# Recognition of Immunity Protein 8 by a Helical Minibinder

The target was Immunity protein 8 from Pasteurellaceae, possibly represented here by a single domain. Its site comprised a short helical stretch and neighboring loops, with nonpolar side chains bordered by acidic ones.

Target sequence: MRAELKFIDFNGNIATKEDAQLLMCNPEYYLPLCLAIGEKDVDGSDYFYVDVYSLEYIEKKKVFLGSKSIVCSLDDFDELENQIREIISSIEGNFWEDILKILRELFRWEYEDHKFLEMP

Starting binder, 80 residues: SSRFRSPEEAYEALRSVLEQIVEQGVPLTDERLERIAEIGRKVFSPEVREAAREAALEVLGAEGIPEERIDRIVEAAFRQ

Predicted structure:
């Protein structure tokens, strides 16, 4: 089975893809994304979060301690989206749990923090 | 579709991005302005382009960029 990007959502300060296109005109951009990822050709998805930083954003910081992040030199959101889609489509496993393990290493899963609180 | 819904939204979106560029000290070269105008052509429908132009004139004018230069860049980008 394969992973598939179903859509990209924008929470918070960015409402649409056009906002992201404009934001990426600033060479020091920071672009948080919400990725809806599920099984290829199957309805349903979970949400995964990733922070996109431009190269110039990182260079200005001098030191970057990144987790669940993408460093991007592109100025076009369509190209970025295509690259993210290709990366996700390359993720395979025998079961969804195998794919999910890989996805959780790359991105922050929406349920990441809920499993460890006082379970029976 | 993925277009700005109103002239007011287009004005504020472009103004916000240009103000960030200015505040960060990023040089406003002709190349950068031409690229921004090219992206503007992709994201702004004809109905909101005048509002986007007004935002550009306000922010870039305050930085000392002549209106003639702004208009030339915007007109060239929107002629395609």
């Amino acid at each position: 089975m394969r992973a598939e990007l179903k859509f990209i959502d924008f929470n918070g300060n960015i409402a649409t893809k056009e906002d992201a296109q404009l934001l990426m005109c600033n060479p020091e951009y920071y672009l948080p994304l919400c990725l809806a990822i599920g099984e290829k050709d199957v309805d349903g998805s979970d949400y995964f979060y990733v922070d996109v930083y431009s190269l110039e954003y990182i260079e200005k910081k001098k030191v970057f301690l990144g987790s669940k992040s993408i460093v991007c030199s592109l100025d076009d959101f369509d190209e970025l989206e295509n690259q993210i889609r290709e990366i996700i489509s390359s993720i395979e496993g025998n079961f969804w749990e195998d794919i999910l393990k890989i996805l959780r290493e790359l991105f922050r899963w929406e349920y990441e923090d809920h499993k460890f609180l006082e379970m029976p | 579709s993925s277009r700005f819904r109103s002239p007011e939204e287009a004005y504020e979106a472009l103004r916000s991005v240009l103000e960030q560029i200015v505040e960060q000290g990023v040089p406003l070269t002709d190349e950068r302005l031409e690229r921004i105008a090219e992206i503007g052509r992709k994201v702004f429908s004809p109905e909101v382009r005048e509002a986007a132009r007004e935002a550009a004139l306000e922010v870039l004018g305050a930085e000392g960029i002549p209106e003639e230069r702004i208009d030339r860049i915007v007109e060239a980008a929107f002629r395609q």

Target Leu22 and Cys25 lay in the middle of the site, flanked by Glu18, Asp19 and Gln21, a loop from Asn26 to Glu28, and an acidic patch of Asp75, Asp76 and Asp78. All structures were modeled, so every effect on binding is a prediction rather than a measurement. Each candidate was made from the best design so far, called the reference, and compared with it.

## 1. F4Y and E58A

Binder Phe4, in the N-terminal loop, rested against target Glu18, Asp19 and Leu22. Binder Glu58, in helix 3, had no lasting contact. Given F4Y and E58A, the model expected improved binding, and this candidate became the reference.

Tyr4 kept the packing and added hydrogen bonds to the side chain and backbone of target Asp19. A hydroxyl donor suits such an acidic edge and probably explained the gain, although neither mutation was tested alone.

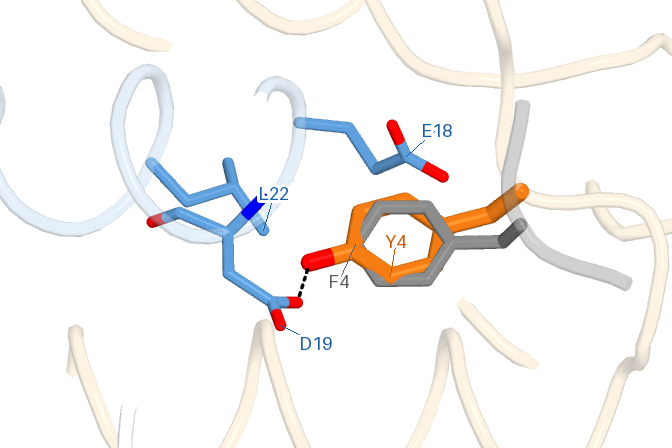
F4Y beside target Glu18, Asp19 and Leu22, with the old side chain gray, the new one orange and target residues blue. Here and below, any dashes link polar atoms that lie close in one sampled model; a bond that most other predictions lack is treated as absent in the text.

## 2. Y4L, V17A and I21L

Binder Tyr4 held target Asp19, while Val17 and Ile21 of binder helix 1 met target Leu22 and Asn26, respectively. Under these mutations, predicted affinity moved sharply downward.

Leu4 reached only target Glu18. Ala17 still touched target Leu22, Leu21 merely grazed target Cys25 through Pro27, and binder Ile39 gained contact with target Asp76. Losing the tyrosine's packing and hydrogen bonds was a likely cost.

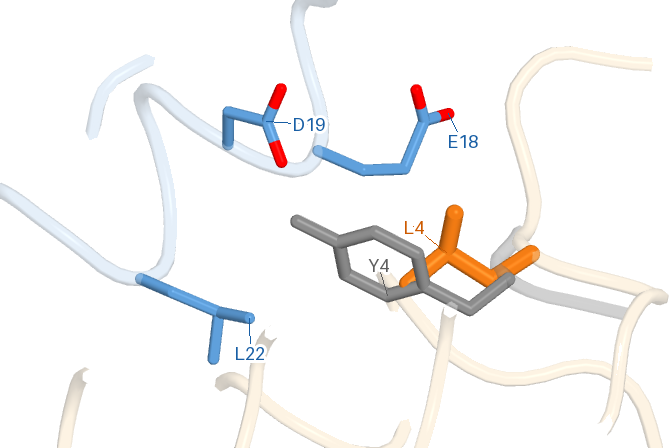
Y4L with target Glu18, Asp19 and Leu22.

## 3. R3Q, L14Y and Q24E

Binder Arg3 and Leu14 brushed target Glu18 and Leu22, respectively. Gln24, in binder helix 1, lay against target Glu28 and hydrogen-bonded to Asn26 and, through its backbone, Lys60. Modeled binding strength for this variant seemed far lower than for the reference.

Gln3 met target Thr16 and Glu18, and Tyr14 met Leu22. Glu24 kept the Asn26 bond but brought negative charge near target Glu28, suggesting repulsion. Binder Tyr4 also lost its packing against Asp19, and binder Gln20 its bond to Asn26.

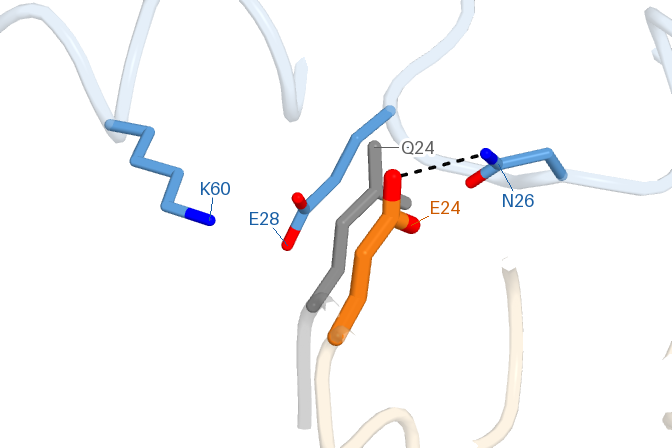
Q24E with target Asn26, Glu28 and Lys60.

## 4. Y4N, I21F and R35N

Binder Tyr4 and Ile21 engaged the target around Asp19 and Asn26, while Arg35, in binder helix 2, formed salt bridges with target Asp75 and Asp76. Carrying these mutations, the binder was greatly impaired in predicted binding relative to the reference.

The candidate could not be placed reliably, so its contacts were unknown. Removing an aromatic ring and a complementary charge together may have been too costly.

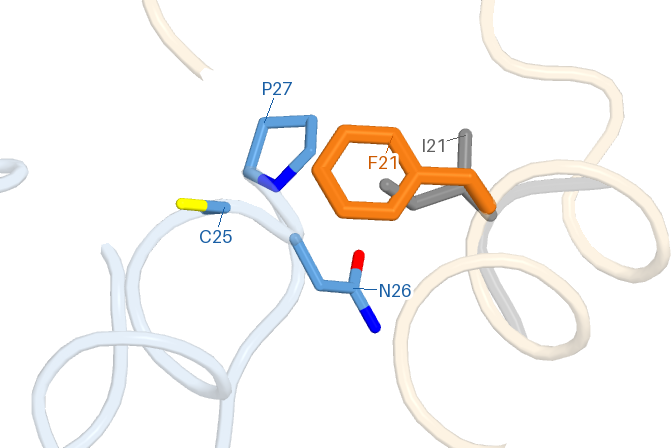
I21F laid onto the earlier design's pose, with target Cys25, Asn26 and Pro27.

## 5. S6N and V17N

Binder Ser6, in a loop, made no persistent contact, and binder Val17 leaned on target Leu22. Given S6N and V17N, the model expected greatly diminished binding.

Asn17 stayed against Leu22 and hydrogen-bonded to its backbone, while Asn6 remained unengaged. Binder Ile21 and Gln24 gained contacts, but binder Gln20 lost its bond to target Asn26, and Tyr4 lost its packing and backbone bond at target Asp19. These indirect losses may have outweighed the gains.

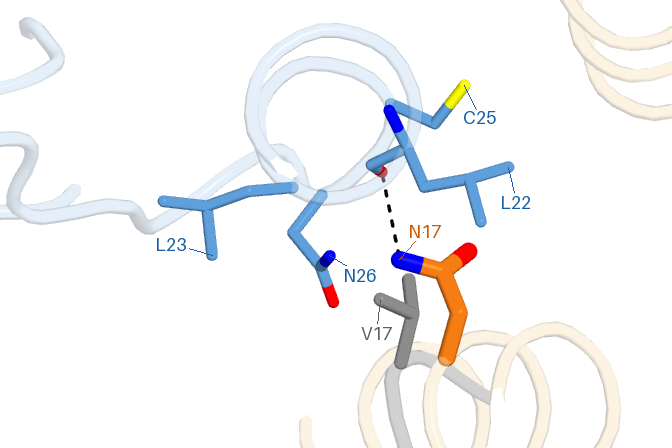
V17N with target Leu22, Leu23, Cys25 and Asn26.

## 6. S2V, I21A and Q24E

Binder Ser2 hydrogen-bonded to target Glu18, and binder Ile21 and Gln24 both engaged target Asn26. Under these mutations, computed affinity fell steeply.

Val2 touched Glu18 without a hydrogen bond, and Ala21 scarcely reached Asn26. Glu24 lost the glutamine's bonds and sat near target Glu28. Thinner packing and charge repulsion plausibly outweighed a new bond from the binder Val17 backbone to Asn26.

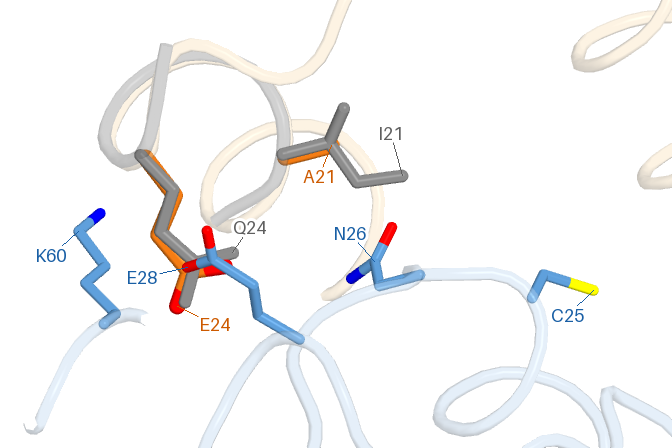
Q24E and I21A with target Cys25, Asn26, Glu28 and Lys60.

## 7. V17A, R32Y and R35Y

Binder Val17 touched target Leu22. In binder helix 2, Arg32 grazed target Pro27, and Arg35 paired with target Asp75 and Asp76. Predicted binding strength for this variant appeared far below that of the reference.

No dependable arrangement of the complex emerged. Replacing the arginines removed positive charge facing an acidic target, a possible cause.

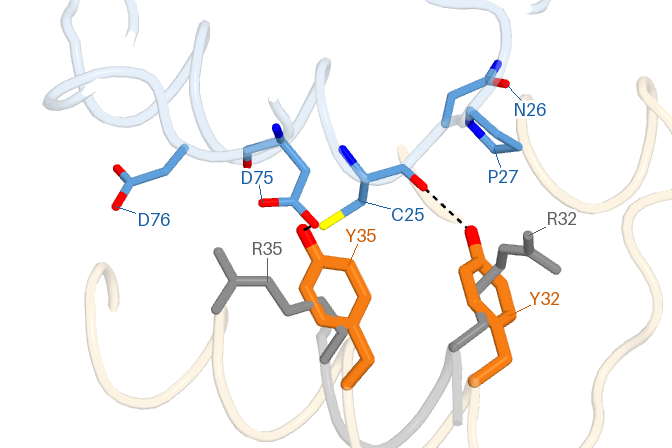
R35Y and R32Y with target Pro27, Asp75 and Asp76.

## 8. S2K, V17W and K42N

Binder Ser2 and Val17 contacted target Glu18 and Leu22, respectively. Lys42, in binder helix 2, formed salt bridges with target Asp76 and Asp78. Carrying these mutations, the binder was predicted to be much weaker than the reference.

Its position on the target was uncertain. Tryptophan may have crowded Leu22, and asparagine could not supply the lysine's charge.

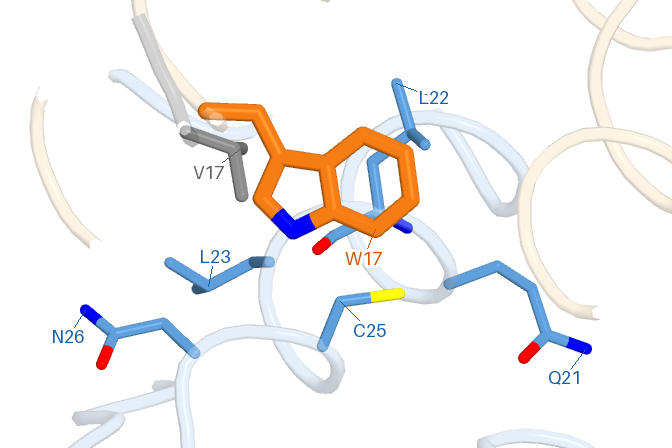
V17W laid onto the earlier design's pose, with target Gln21, Leu22, Leu23, Cys25 and Asn26.

## 9. A13L, K42L and V43Q

Ala13, in binder helix 1, lightly touched target Asp19 and Leu22. Binder Lys42 paired with the acidic patch, and its neighbor Val43 nestled against target Glu18, Gln21 and Leu22. Given these mutations, the model expected much poorer binding.

The modeled complex was too uncertain to assign contacts. Lost charge at binder position 42 and added polarity at 43 were both plausible liabilities.

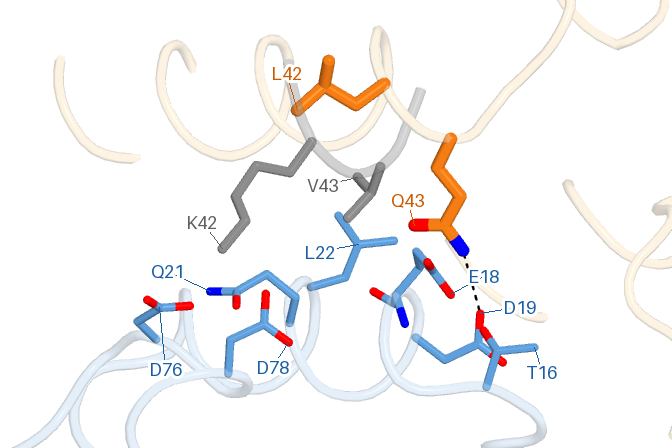
V43Q and K42L with target Glu18, Gln21, Leu22, Asp76 and Asp78.

## 10. V17N, I21M and A52V

Binder Val17 and Ile21 lay against target Leu22 and Asn26, while Ala52, in binder helix 3, had no stable contact. Under these mutations, predicted affinity moved upward, and the candidate became the reference, retaining F4Y and E58A.

Met21 covered target Cys25 as well as Asn26, and Asn17 stayed against Leu22. Val52 remained unengaged, and binder Gln20 lost its bond to Asn26. Flexible methionine may have fitted this surface better than branched isoleucine, though no mutation was isolated. V17N had also appeared in candidate 5, so the outcome seemed to depend on its companions.

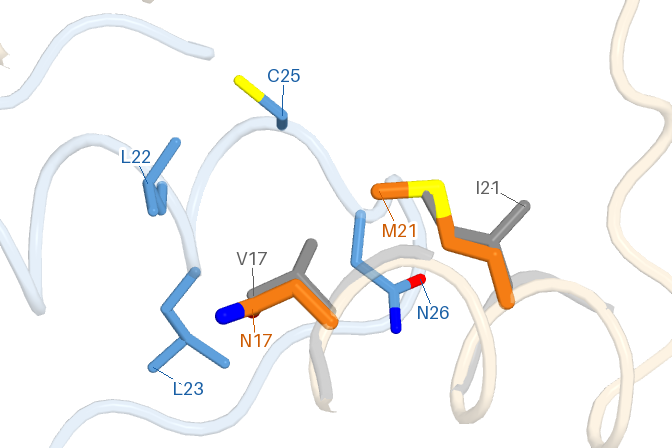
V17N and I21M with target Leu22, Leu23, Cys25 and Asn26.

## 11. N17E, Q24R and I39V

Binder Asn17 touched target Leu22, and binder Gln24 engaged target Asn26 and Glu28. Ile39, in binder helix 2, covered target Gln21 and Cys25. Computed binding strength for this variant seemed lower than for the reference.

Glu17 extended its contact to target Leu23, and Val39 to target Leu22. Arg24 bonded to the target backbone at Glu28, as binder Arg35 did at Asp75. The missing Asn26 bond, or an added carboxylate near an acidic surface, may have offset these gains.

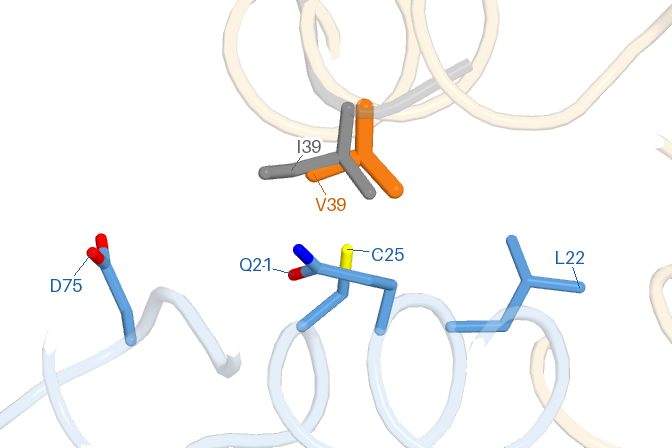
I39V with target Gln21, Leu22, Cys25 and Asp75.

## 12. Y4R and Q24T

Binder Tyr4 and Gln24 hydrogen-bonded to target Asp19 and Asn26, respectively. Carrying Y4R and Q24T, the binder was severely impaired in modeled binding relative to the reference.

Arg4 held no lasting contact, and Thr24 only skimmed target Glu28 and Lys60. Binder Arg5 engaged target Glu18 and formed a salt bridge with Asp19, but this apparently could not replace what was lost.

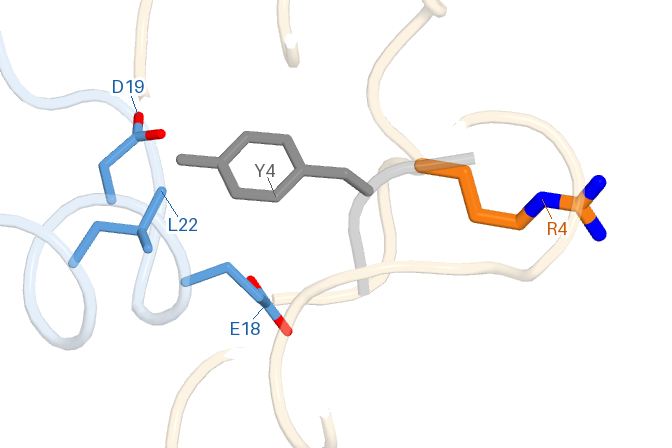
Y4R with target Glu18, Asp19 and Leu22.

## 13. R32H, R35M and V43I

Along binder helix 2, Arg32 rested on target Pro27, Arg35 paired with target Asp75 and Asp76, and Val43 met target Glu18, Gln21 and Leu22. Given these mutations, the model expected sharply diminished binding.

No trustworthy binding geometry was found. Methionine cannot form salt bridges, which offered one explanation, although the other mutations may have contributed.

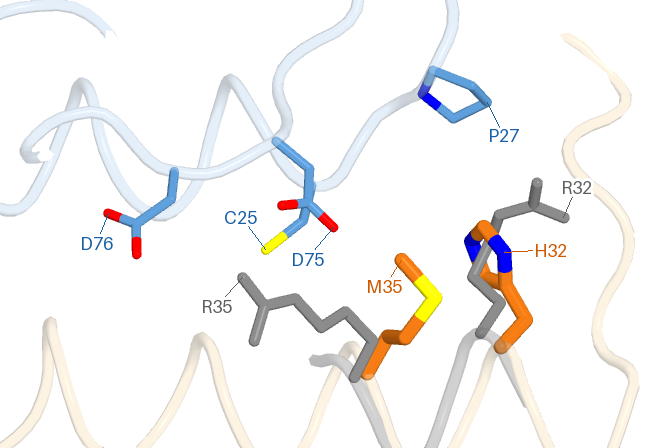
R35M and R32H laid onto the earlier design's pose, with target Cys25, Pro27, Asp75 and Asp76.

## 14. M21S and F44L

Binder Met21 covered target Cys25 and Asn26, while Phe44, in the loop after binder helix 2, pressed against target Leu22. Under M21S and F44L, expected affinity dropped a long way.

Ser21 hydrogen-bonded to Asn26 but gave up the packing, and Leu44 had no steady partner. Binder Asn17 and Arg32 gained bonds to the target backbone, while binder Tyr4, Gln24 and Arg35 lost contacts. New polar bonds seemed a poor exchange for nonpolar coverage.

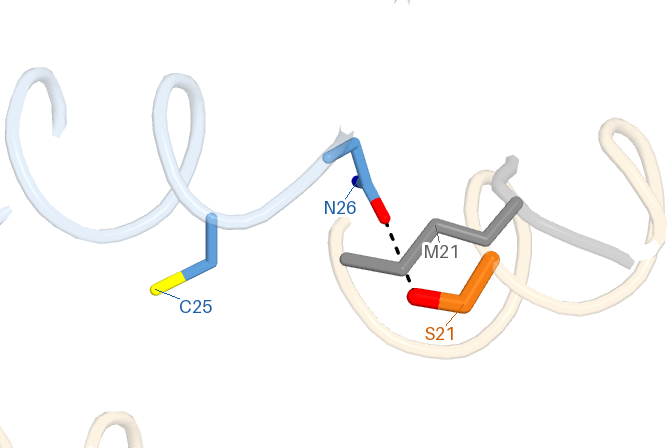
M21S with target Cys25 and Asn26.

## 15. R35Y and F44Y

Binder Arg35 bridged target Asp75 and Asp76, and binder Phe44 touched target Leu22. Predicted binding strength for this variant seemed much lower than for the reference.

The model did not settle on a credible placement. Lost charge was again a possible cause, as was a hydroxyl introduced near nonpolar Leu22.

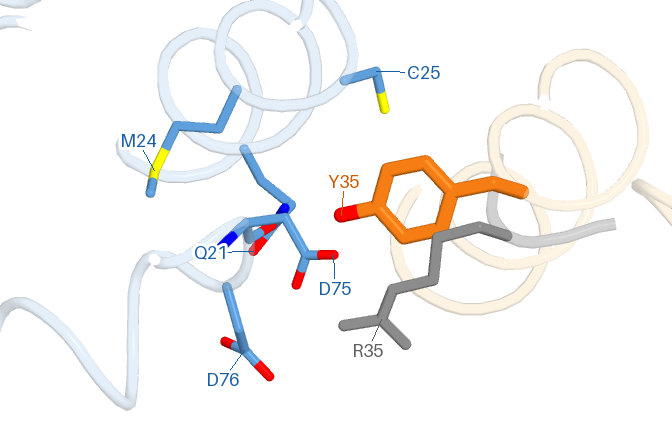
R35Y with target Gln21, Met24, Cys25, Asp75 and Asp76.

## 16. M21L, I39K and K42R

Binder Met21 and Ile39 both covered target Cys25, and binder Lys42 paired with target Asp76 and Asp78. Carrying these mutations, the binder was computed to bind far more weakly than the reference.

Leu21 retained only target Asn26, while Arg42 preserved the salt bridges. Lys39 still touched Cys25, bonded to target Gln21 and the Asp75 backbone, and paired with Asp76. However, binder Arg35 lost Asp76, Gln24 lost its Asn26 bond, and Tyr4 its Asp19 packing. The added lysine may have competed with Arg35 and shifted the interface.

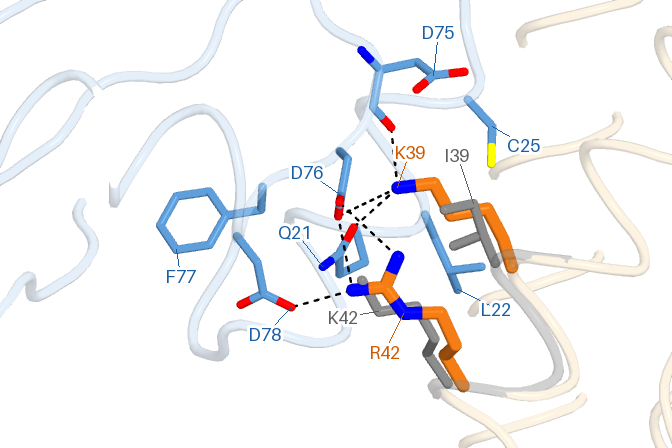
I39K and K42R with target Gln21, Cys25, Asp75, Asp76 and Asp78.

## 17. Q24H and R35K

Binder Gln24 engaged target Asn26 and Glu28, and binder Arg35 spanned target Asp75 and Asp76. Given Q24H and R35K, the model expected greatly reduced binding.

His24 made only a backbone bond to target Lys60, and Lys35 held only Asp75, although binder Asn17 gained a bond to the target Leu22 backbone. Arginine's broad guanidinium group probably spanned the neighboring carboxylates better than lysine, but the lost glutamine contacts could equally have mattered.

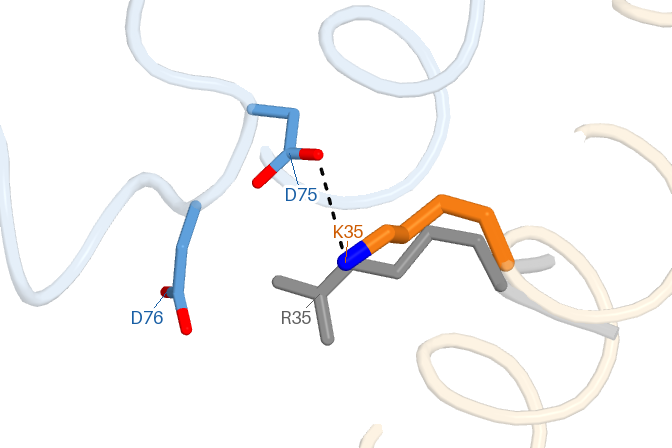
R35K with target Asp75 and Asp76.

## What the target wants from a binder

Candidate 10 was the best design overall. It carried F4Y, V17N, I21M, A52V and E58A, had a confidently modeled interface, and was predicted to bind far better than the starting binder.

Final sequence: SSRYRSPEEAYEALRSNLEQMVEQGVPLTDERLERIAEIGRKVFSPEVREAVREAALAVLGAEGIPEERIDRIVEAAFRQ

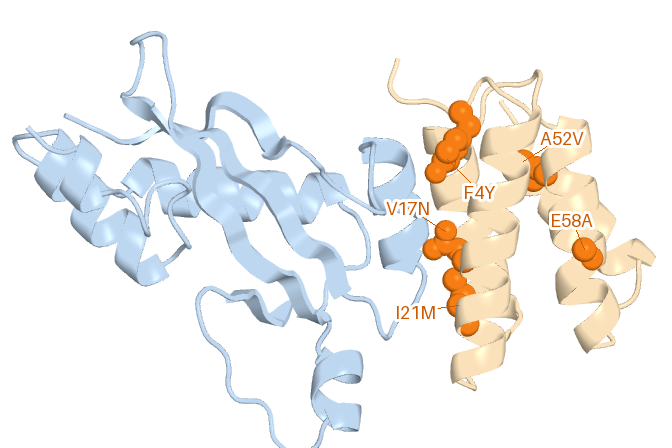
The whole final complex, with the target pale blue, the binder pale orange and side chains that differ from the start as orange spheres.

Because mutations always came in groups, the preferences at single positions remained inferences. At the center, the predictions favored nonpolar coverage: binder Met21, Ile36 and Ile39 over target Cys25, and binder Val43 and Phe44 against target Leu22. Binder position 17 accommodated valine or, in a suitable context, asparagine.

At the edges, they favored tyrosine at binder position 4 to pack against and hydrogen-bond with target Asp19, and neutral glutamine at 24 for target Asn26. The acidic patch was best matched by binder Arg35, facing target Asp75 and Asp76, and binder Lys42, facing target Asp76 and Asp78.

The predictions disfavored designs that removed the ring at binder position 4 or 44, shrank 21, neutralized 35 or 42, or placed a carboxylate beside target Glu28. Extra hydrogen bonds and salt bridges did not raise predicted affinity when they came at the expense of these contacts.